Designing a minibinder against a DUF4333 domain

The surface this binder covers is a helix, a neighbouring β-strand and the loop that follows that strand, on a DUF4333 domain-containing protein from Demequina. It mixes nonpolar side chains with many acidic ones. The binder has 77 residues. Every structure and every effect on binding described here comes from computation, and none has been measured.

Target sequence: MTRCAHHAGRAAAVALGATLVTSALAACTASVNLTVDADSLADKVATALQEEVGSDAPPHMDCGDEPVDIVVNETVVCALSVDGEDAVYDTIVTITAVDGTSYDFSVDVADTPR

Starting binder: QRLRERFRLIIYMAERVAQRADEIRIEIRRDENGIYYIFIFRRRRGGRPIYAYVYIYYNKRTGKISAAIIFDFRQDA

The predicted pose of the binder on its target:
Amino acid sequence: MTRCAHHAGRAAAVALGATLVTSALAACTASVNLTVDADSLADKVATALQEEVGSDAPPHMDCGDEPVDIVVNETVVCALSVDGEDAVYDTIVTITAVDGTSYDFSVDVADTPR
Amino acid sequence: QRLRERFRLIIYMAERVAQRADEIRIEIRRDENGIYYIFIFRRRRGGRPIYAYVYIYYNKRTGKISAAIIFDFRQDA
């Protein structure tokens, strides 16, 4: 749940709360992290795999419906499949580094289909 | 025959990664129960390397083989 606004969220604060930036320091330090839609993460991972493997199309990647917190060591279990095959592989995505809105991740593809 | 089917995706990905790698290293490690073979593939893209790792473990106590392929993606700033 990302309450820290990108640039556009200031309109509501201008009414009265503008004077009360006092709590912002604690809030920003206590709860600030990027979250991404699971579909966005899935697309990013699929594209990265496609590019590294050099395949004509990205694999299908399903990382569920829950928003993903982009914090170091956050882990998401995704389902990987490719066109023309029935097999679905568990694929573990782990956030390994975060720098602002940029992040690194590792992808661990299981040796046994589900 | 079943091992080939079981590891089909990992073998496919490993073959393609190996063809694109600019450096390949192999490390062999042992523990009490077996042997790890670790293939380390590096590919440079725009100044930052991308690494892939293929782990193959032979458990000599059970006779079983397991594997994993792990990609380590690092974003540019």
């Amino acid at each position: 749940m990302t309450r820290c606004a990108h640039h556009a969220g200031r309109a509501a604060a201008v009414a009265l709360g503008a004077t009360l930036v006092t709590s912002a320091l604690a809030a920003c330090t206590a709860s600030v992290n990027l979250t991404v839609d699971a579909d966005s993460l899935a697309d990013k991972v699929a594209t990265a795999l496609q590019e590294e493997v050099g395949s004509d199309a990205p694999p299908h990647m399903d990382c569920g419906d829950e928003p993903v917190d982009i914090v170091v060591n956050e882990t998401v279990v995704c389902a990987l499949s490719v066109d023309g095959e029935d097999a679905v592989y568990d694929t573990i995505v782990t956030i390994t580094a975060v720098d602002g809105t940029s992040y690194d991740f590792s992808v661990d593809v299981a040796d046994t289909p589900r | 025959q079943r091992l080939r089917e079981r590891f089909r995706l990992i073998i496919y990905m490993a073959e393609r990664v190996a063809q694109r790698a600019d450096e390949i290293r192999i490390e062999i490690r042992r523990d009490e129960n077996g042997i790890y073979y670790i293939f380390i593939f590096r590919r440079r893209r725009g100044g930052r390397p991308i690494y892939a790792y293929v782990y193959i473990y032979y458990n000599k106590r059970t006779g079983k083989i397991s594997a994993a392929i792990i990609f380590d993606f690092r974003q540019d700033a």

At the start, the binder's last strand pairs with the target's strand: binder Ile69, Phe71 and Phe73 form backbone hydrogen bonds with target Val109, Val107 and Phe105, respectively. The two binder phenylalanines also reach the target helix, at Leu49 and Glu52. Around the end of that helix, binder Arg16, Arg20, Arg43 and Arg45 engage the stretch from Glu51 to Gly54, while binder residues near the N-terminus meet target Tyr89, Asp111 and Thr112.

Each step makes several swaps in the binder, starting from the best design so far, and is judged against that design.

Step 1. What does Tyr12→Trp/Arg16→Asn do in the binder's second helix? Result: the pair is predicted to weaken binding and is dropped. Trp12 keeps the tyrosine's contact with target Val53 and adds Ser55. Asn16 still touches Val53 but lacks the arginine's hydrogen bonds to the backbone of Val53 and Gly54. Asparagine may be too short to reach them, although its effect cannot be separated from the tryptophan's.

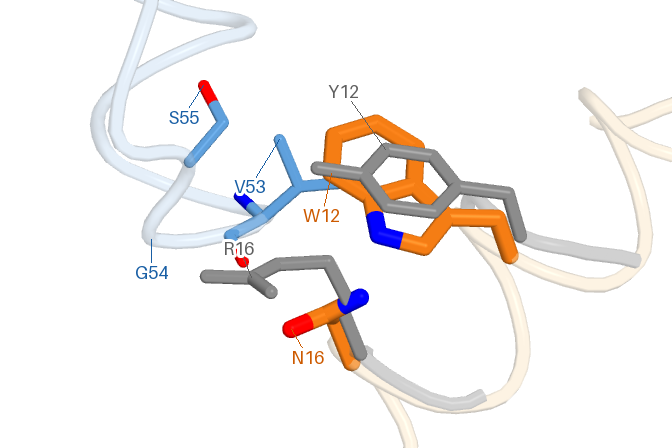
Arg16→Asn and Tyr12→Trp beside target Val53, Gly54 and Ser55, with old side chains gray, new ones orange and target residues blue. Throughout, dashed lines are the polar contacts of just the one model drawn; the description keeps to bonds found in a majority of the models.

Step 2. How does Ala68→Pro/Ile70→Val fare at the start of the pairing strand? Result: computed binding goes up, and both swaps are carried forward. Val70 rests on target Asp108 as isoleucine did, and Pro68, like alanine, only grazes the target. The contacts do not explain the gain. Proline may stiffen the loop leading into the strand.

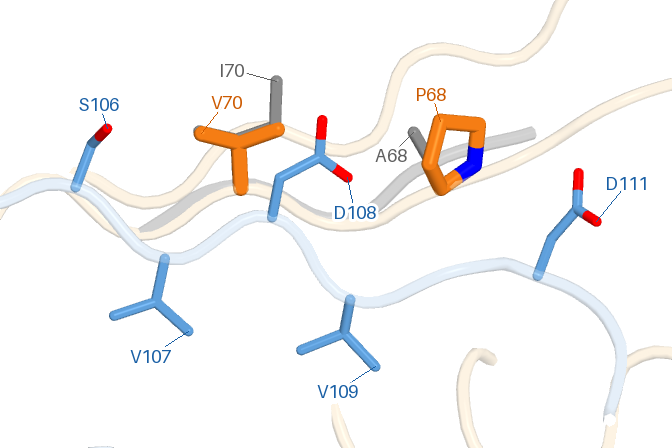
Ile70→Val and Ala68→Pro along target Ser106 to Val109 and Asp111.

Step 3. What follows from Ile69→Leu/Phe73→Leu within that strand? Result: this is expected to hurt binding, so neither swap is kept. Both backbone hydrogen bonds survive, but Leu69 no longer packs against target Val109. Leu73 holds Glu52 and Phe105 while giving up Ala48, Leu49 and Val107. Binder Tyr12 also leaves Val53, and contacts shift near the binder's C-terminus. Thinner packing is a plausible cause, but this step cannot assign it to either leucine.

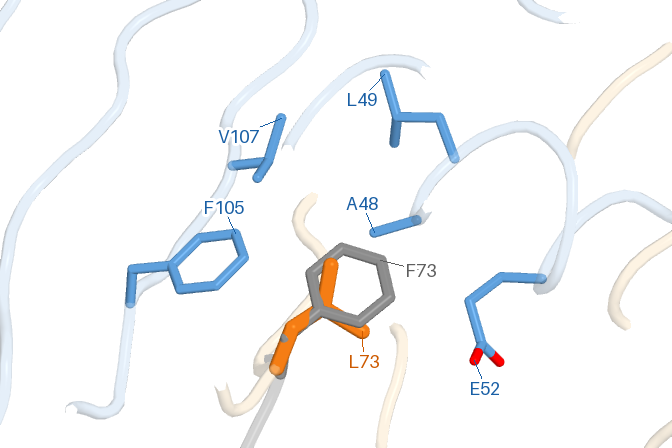
Phe73→Leu among target Ala48, Leu49, Glu52, Phe105 and Val107.

Step 4. How does the binder respond to Tyr12→Lys/Arg45→Gln? Result: computed binding falls sharply, and the variant is discarded. No reliable complex is modelled, so only the old contacts offer clues. Tyr12 lay against target Val53, and Arg45 formed salt bridges with Glu51 and Glu52. The swaps put a charge by a nonpolar residue and remove one from an acidic patch, and either could be costly.

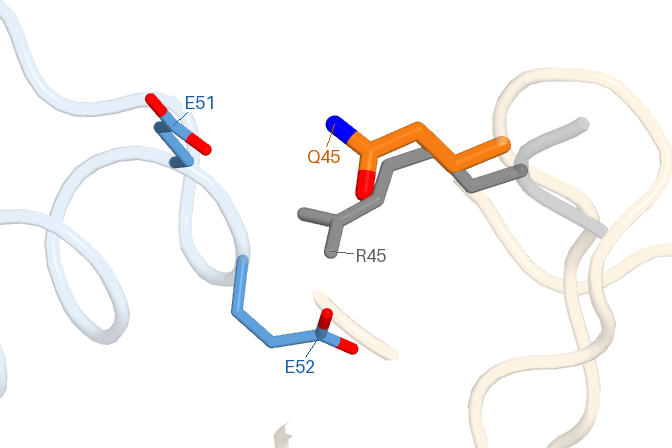
Arg45→Gln near target Glu51 and Glu52.

Step 5. What happens with Leu9→Ser/Ile50→Asn? Result: a large predicted loss of binding rules the pair out. The binder's placement becomes uncertain. Leu9 had packed against target Tyr89, and Ile50 against Glu52. Small polar side chains probably cover these spots poorly, and may also loosen the binder's own fold.

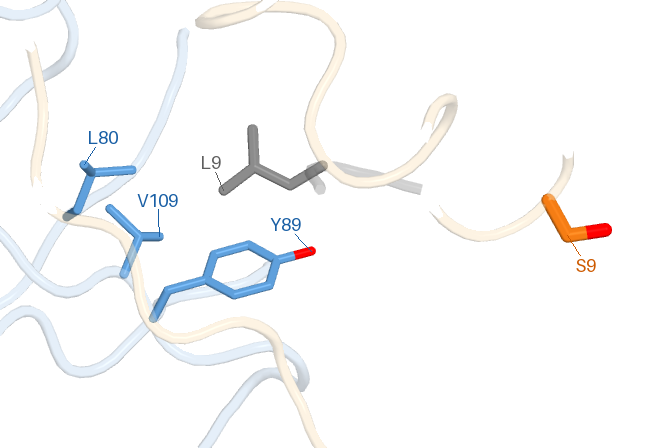
Leu9→Ser, overlaid on the earlier design's pose, with target Leu80, Tyr89 and Val109.

Step 6. What is the effect of Phe7→Leu/Arg20→Glu? Result: the swaps are expected to hurt binding badly and are left behind. The model offers no trustworthy arrangement. Phe7 sat against target Asp111, while Arg20 donated hydrogen bonds to the backbone of Glu51 and Glu52. A glutamate side chain cannot donate those bonds and would bring negative charge to an acidic site. Losing the ring at position 7 may contribute too.

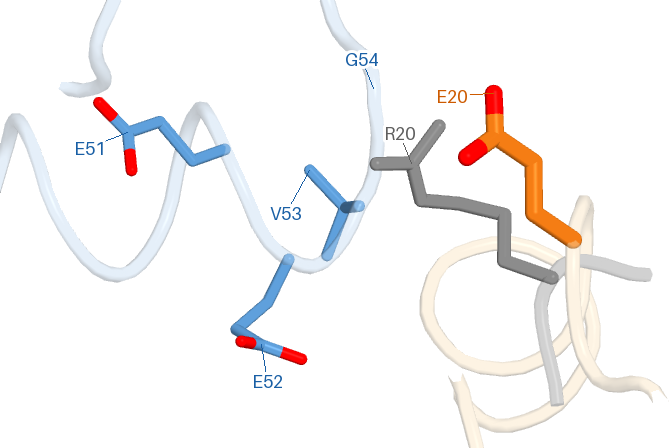
Arg20→Glu by target Glu51, Glu52, Val53 and Gly54.

Step 7. Where does Arg6→Lys/Ser66→Val/Phe71→Val lead? Result: computed binding drops steeply, and the best design so far stands. The variant has no dependable docked position. Arg6 had a salt bridge with target Asp111, which Ser66 only brushed. Phe71 reached from the paired strand to Leu49 and Glu52 on the target helix. Valine probably cannot span that distance, though any of the three swaps may matter.

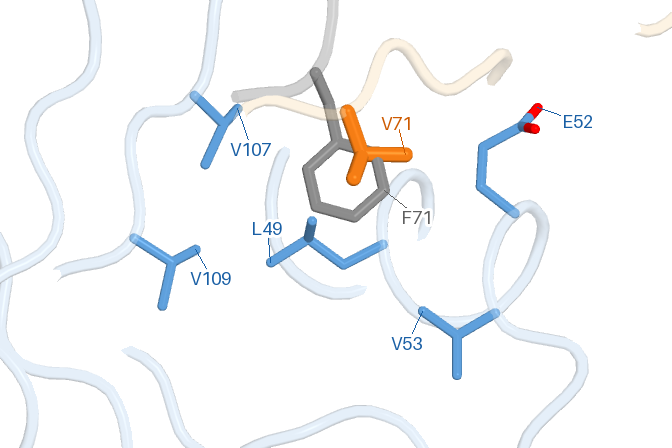
Phe71→Val, placed on the earlier design's pose, amid target Leu49, Glu52, Val53, Val107 and Val109.

Step 8. What comes of Leu9→Ile/Arg16→Tyr/Val70→Ala? Result: the trio is predicted to weaken binding greatly and is set aside. No clear binding geometry emerges. The original residues touched target Tyr89, Val53 and Asp108, respectively. Tyrosine is unlikely to reproduce Arg16's hydrogen bonds to the target backbone, while isoleucine suits a helix less well than leucine, and alanine a strand less well than valine.

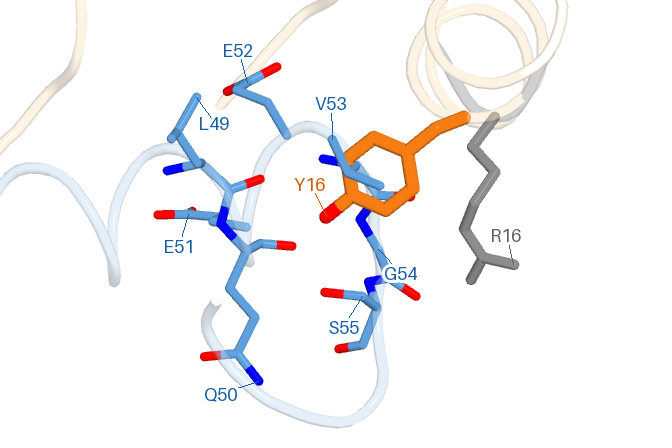
Arg16→Tyr, superimposed on the earlier design's pose, beside target Leu49 to Ser55.

Step 9. How does Phe7→Tyr/Gln75→Leu play out at opposite ends of the binder? Result: computed binding goes down, and the swaps are not retained. Tyr7 adds target Thr112 to the Asp111 contact. Leu75 trades a hydrogen bond with Asp104 for backbone pairing with Tyr103, and packs against Tyr103 and Phe105. Binder Arg6 loses its salt bridge to Asp111. These mixed changes give no clear explanation.

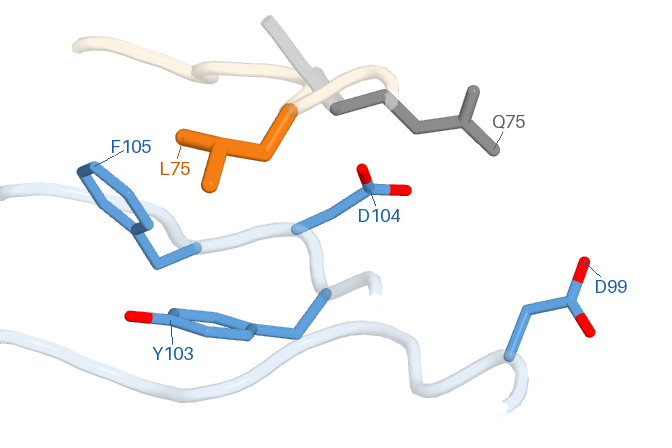
Gln75→Leu with target Asp99, Tyr103, Asp104 and Phe105.

Step 10. What does Asp72→Tyr/Phe73→Leu do in the pairing strand? Result: the pair is predicted to strengthen binding and becomes part of the best design so far. Tyr72 lies against target Ser106, which aspartate hardly reached, and Leu73 sheds the same contacts as in step 3. Binder Arg48 and Arg74 gain salt bridges to target Asp104 and Asp99, respectively, and the backbone of Gln75 switches from Asp104 to Tyr103. Removing a negative charge near an acidic surface may help. Leu73 is evidently acceptable here, which casts suspicion on Leu69 in step 3.

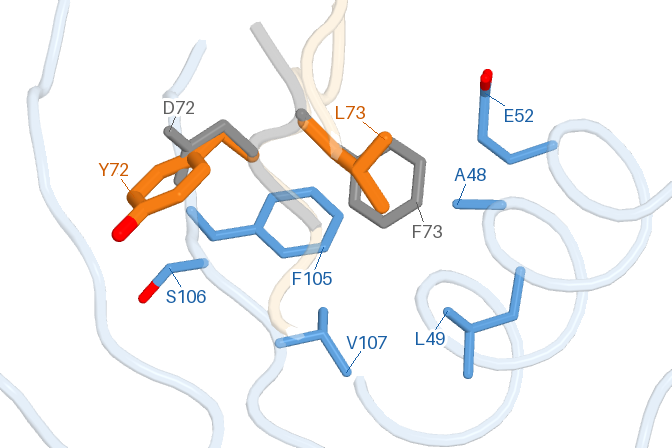
Phe73→Leu and Asp72→Tyr with target Ala48, Leu49, Glu52 and Phe105 to Val107.

Step 11. What is the outcome of Arg6→Gln/Ile69→Ser? Result: predicted binding is much weaker, so the pair goes no further. The binder cannot be placed with confidence. Arg6 was by now only resting on target Thr112, whereas Ile69 both paired with Val109 and packed against it. Serine could keep the backbone bond but offers little nonpolar surface, making it the likelier culprit.

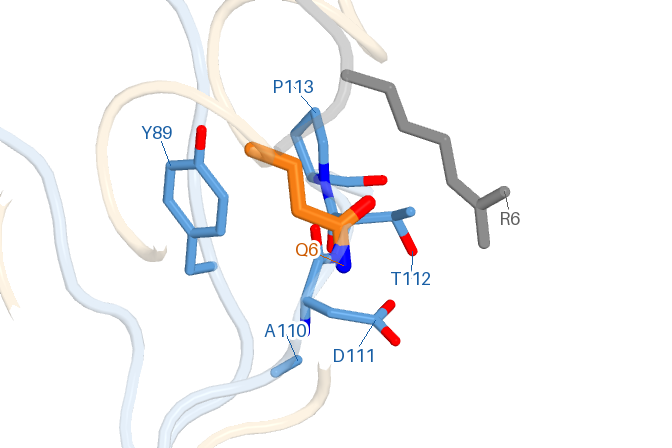
Arg6→Gln, laid over the earlier design's pose, near target Tyr89 and Ala110 to Pro113.

Step 12. How does the design take Phe7→Trp/Val17→Ile? Result: these swaps are expected to hurt binding severely and are rejected. The modelled complex is unreliable. Phe7 packed against target Asp111, and Val17 made only glancing contact with Glu52. Both replacements are bulkier, so crowding is possible, but the old contacts do not establish a cause.

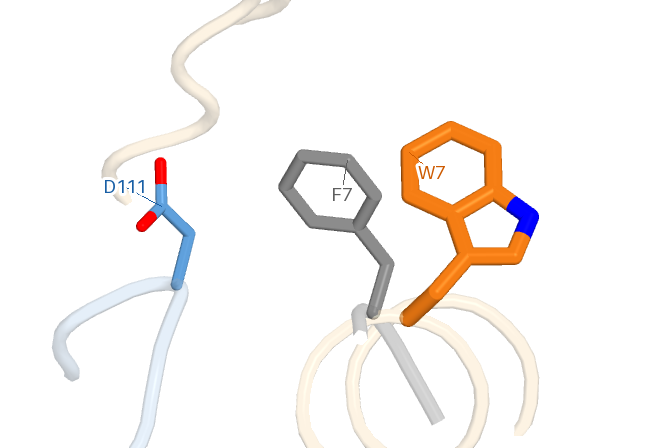
Phe7→Trp next to target Asp111.

Step 13. What does Arg8→Pro/Ile50→Val/Gln75→Glu bring? Result: computed binding rises, and all three swaps are carried forward. Glu75 keeps the glutamine's packing and its backbone pairing with target Tyr103, and adds a salt bridge to Lys44. Pro8 gives up a salt bridge with Glu85, and Val50 draws back from Glu52. Binder Phe7 gains Thr112, and Asp76 replaces Ala77 in bonding to Ser102. The new charge pair is an appealing explanation, though proline may also steady the start of its helix.

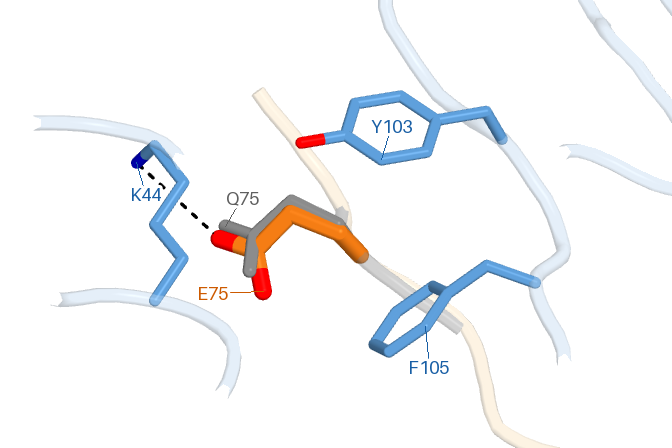
Gln75→Glu with target Lys44, Tyr103 and Phe105.

Step 14. What changes with Arg20→Lys/Arg48→Gln/Ile69→Thr? Result: binding is predicted to weaken greatly, and the swaps are abandoned. Lys20 keeps the hydrogen bond to the backbone of target Glu51 but loses the one to Glu52, along with packing on Val53 and Gly54. Thr69 still pairs with Val109 without packing against it, although binder Met13 now reaches that valine. Gln48 loses a marginal contact with Asp104. Arginine's broad hydrogen-bonding tip and isoleucine's nonpolar bulk may both be missed.

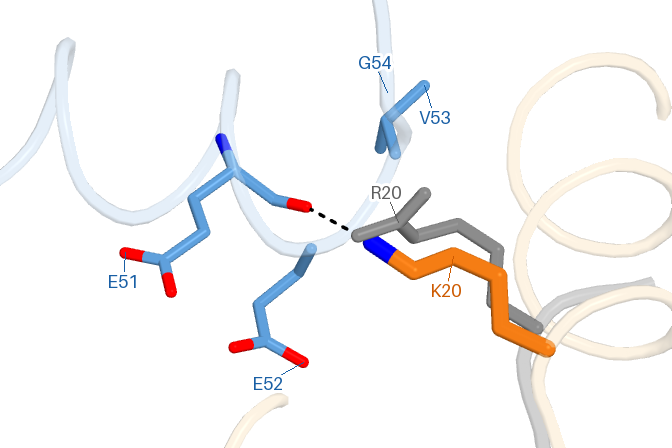
Arg20→Lys alongside target Glu51 to Gly54.

Step 15. How does Arg6→Asn/Arg43→Asn/Tyr72→Ile turn out? Result: computed binding plunges, leaving the best design so far unchanged. No convincing complex is found. Arg6 scarcely met the target, but Arg43 had salt bridges with Glu51 and Glu52, and Tyr72 covered Ser106. Neutral asparagine cannot replace those salt bridges, and losing the tyrosine ring may add to the cost.

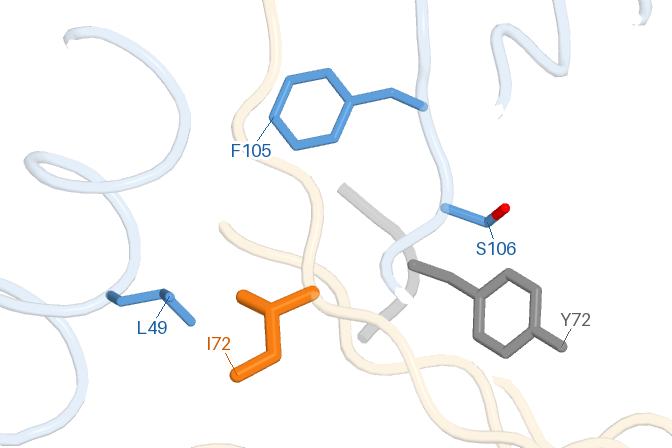
Tyr72→Ile near target Leu49, Phe105 and Ser106.

Step 16. What does Phe7→Lys/Arg45→Tyr/Val70→Ile do? Result: the combination is expected to do great harm to binding and is not adopted. Its position on the target is unresolved. Phe7 had packed against target Asp111 and Thr112, and Arg45 had a salt bridge with Glu51. Ile70 restores a starting residue that was compatible with docking on Asp108, so the lost ring and the lost charge at position 45 are stronger suspects.

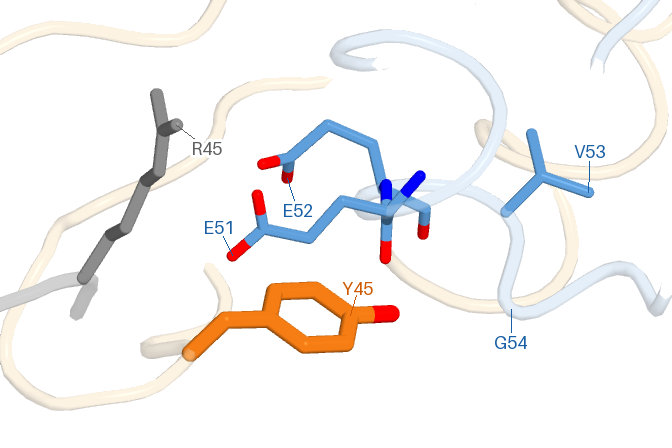
Arg45→Tyr, overlaid on the earlier design's pose, by target Glu51 to Gly54.

Step 17. What follows from Leu9→Phe/Phe71→Val? Result: a steep fall in computed binding eliminates the pair. The model settles on no credible placement. As in step 7, valine would probably leave a gap where Phe71 met target Leu49 and Glu52. A larger side chain at position 9 might also crowd target Tyr89, so the cause remains uncertain.

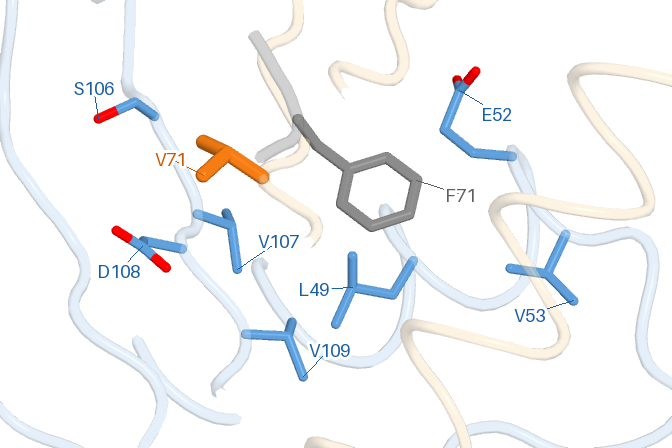
Phe71→Val, set on the earlier design's pose, with target Leu49, Glu52, Val53 and Ser106 to Val109.

Step 18. How does Arg45→Lys/Ser66→His compare? Result: predicted binding is essentially unchanged, and the best design so far stays. Lys45 preserves both the packing and the salt bridge with target Glu51, while His66, like serine, only skims Asp111. Binder Ala77 gains a hydrogen bond to Ser102. Positive charge seems to matter more at position 45 than the particular side chain.

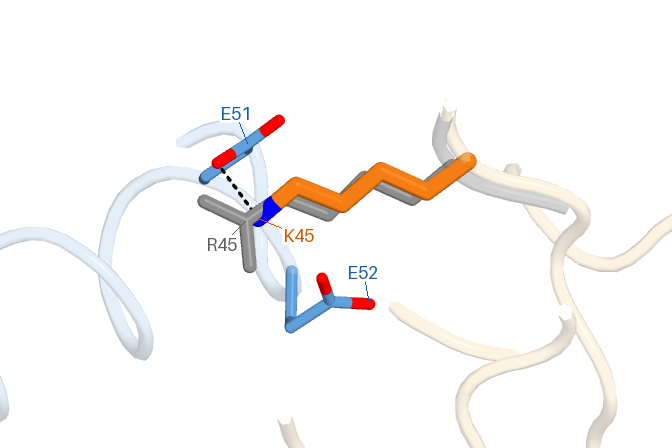
Arg45→Lys beside target Glu51 and Glu52.

The best design overall comes from step 13 and carries Arg8→Pro/Ile50→Val/Ala68→Pro/Ile70→Val/Asp72→Tyr/Phe73→Leu/Gln75→Glu. It is predicted to bind far better than the starting design, and its interface is modelled with confidence.

Final binder: QRLRERFPLIIYMAERVAQRADEIRIEIRRDENGIYYIFIFRRRRGGRPVYAYVYIYYNKRTGKISAPIVFYLREDA

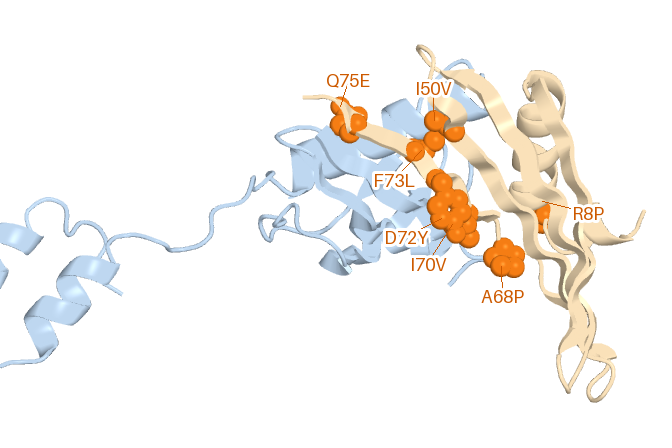
The whole final complex, with the target pale blue, the binder pale orange and side chains that differ from the start as orange spheres.

What does this target want from a binder? Since swaps always came in groups, preferences at single positions are inferences. The predictions favor a strand that pairs with target Tyr103, Phe105, Val107 and Val109 and adds well-fitted side chains. On the binder, that means isoleucine at 69 against Val109 and phenylalanine at 71 reaching the target helix. Pro68 with Val70 suits the strand's start, and Tyr72 with Leu73 suits its middle.

They also favor matched charges: Glu75 opposite target Lys44, Arg74 by Asp99 and Asp104, and Arg43 with arginine or lysine at 45 facing Glu51 and Glu52. Arginine is preferred at binder positions 16 and 20, where it bonds to the backbone at the end of the target helix. Binder Phe7, Leu9 and Tyr12 are best left covering target Asp111, Tyr89 and Val53, since every variant altering one of them lowered computed binding.

The predictions argue against shrinking position 71, making 69 polar, and putting neutral or acidic side chains in place of the arginines around Glu51 and Glu52. Even swaps that look conservative deserve caution when they give up side-chain packing or a hydrogen bond to the target backbone.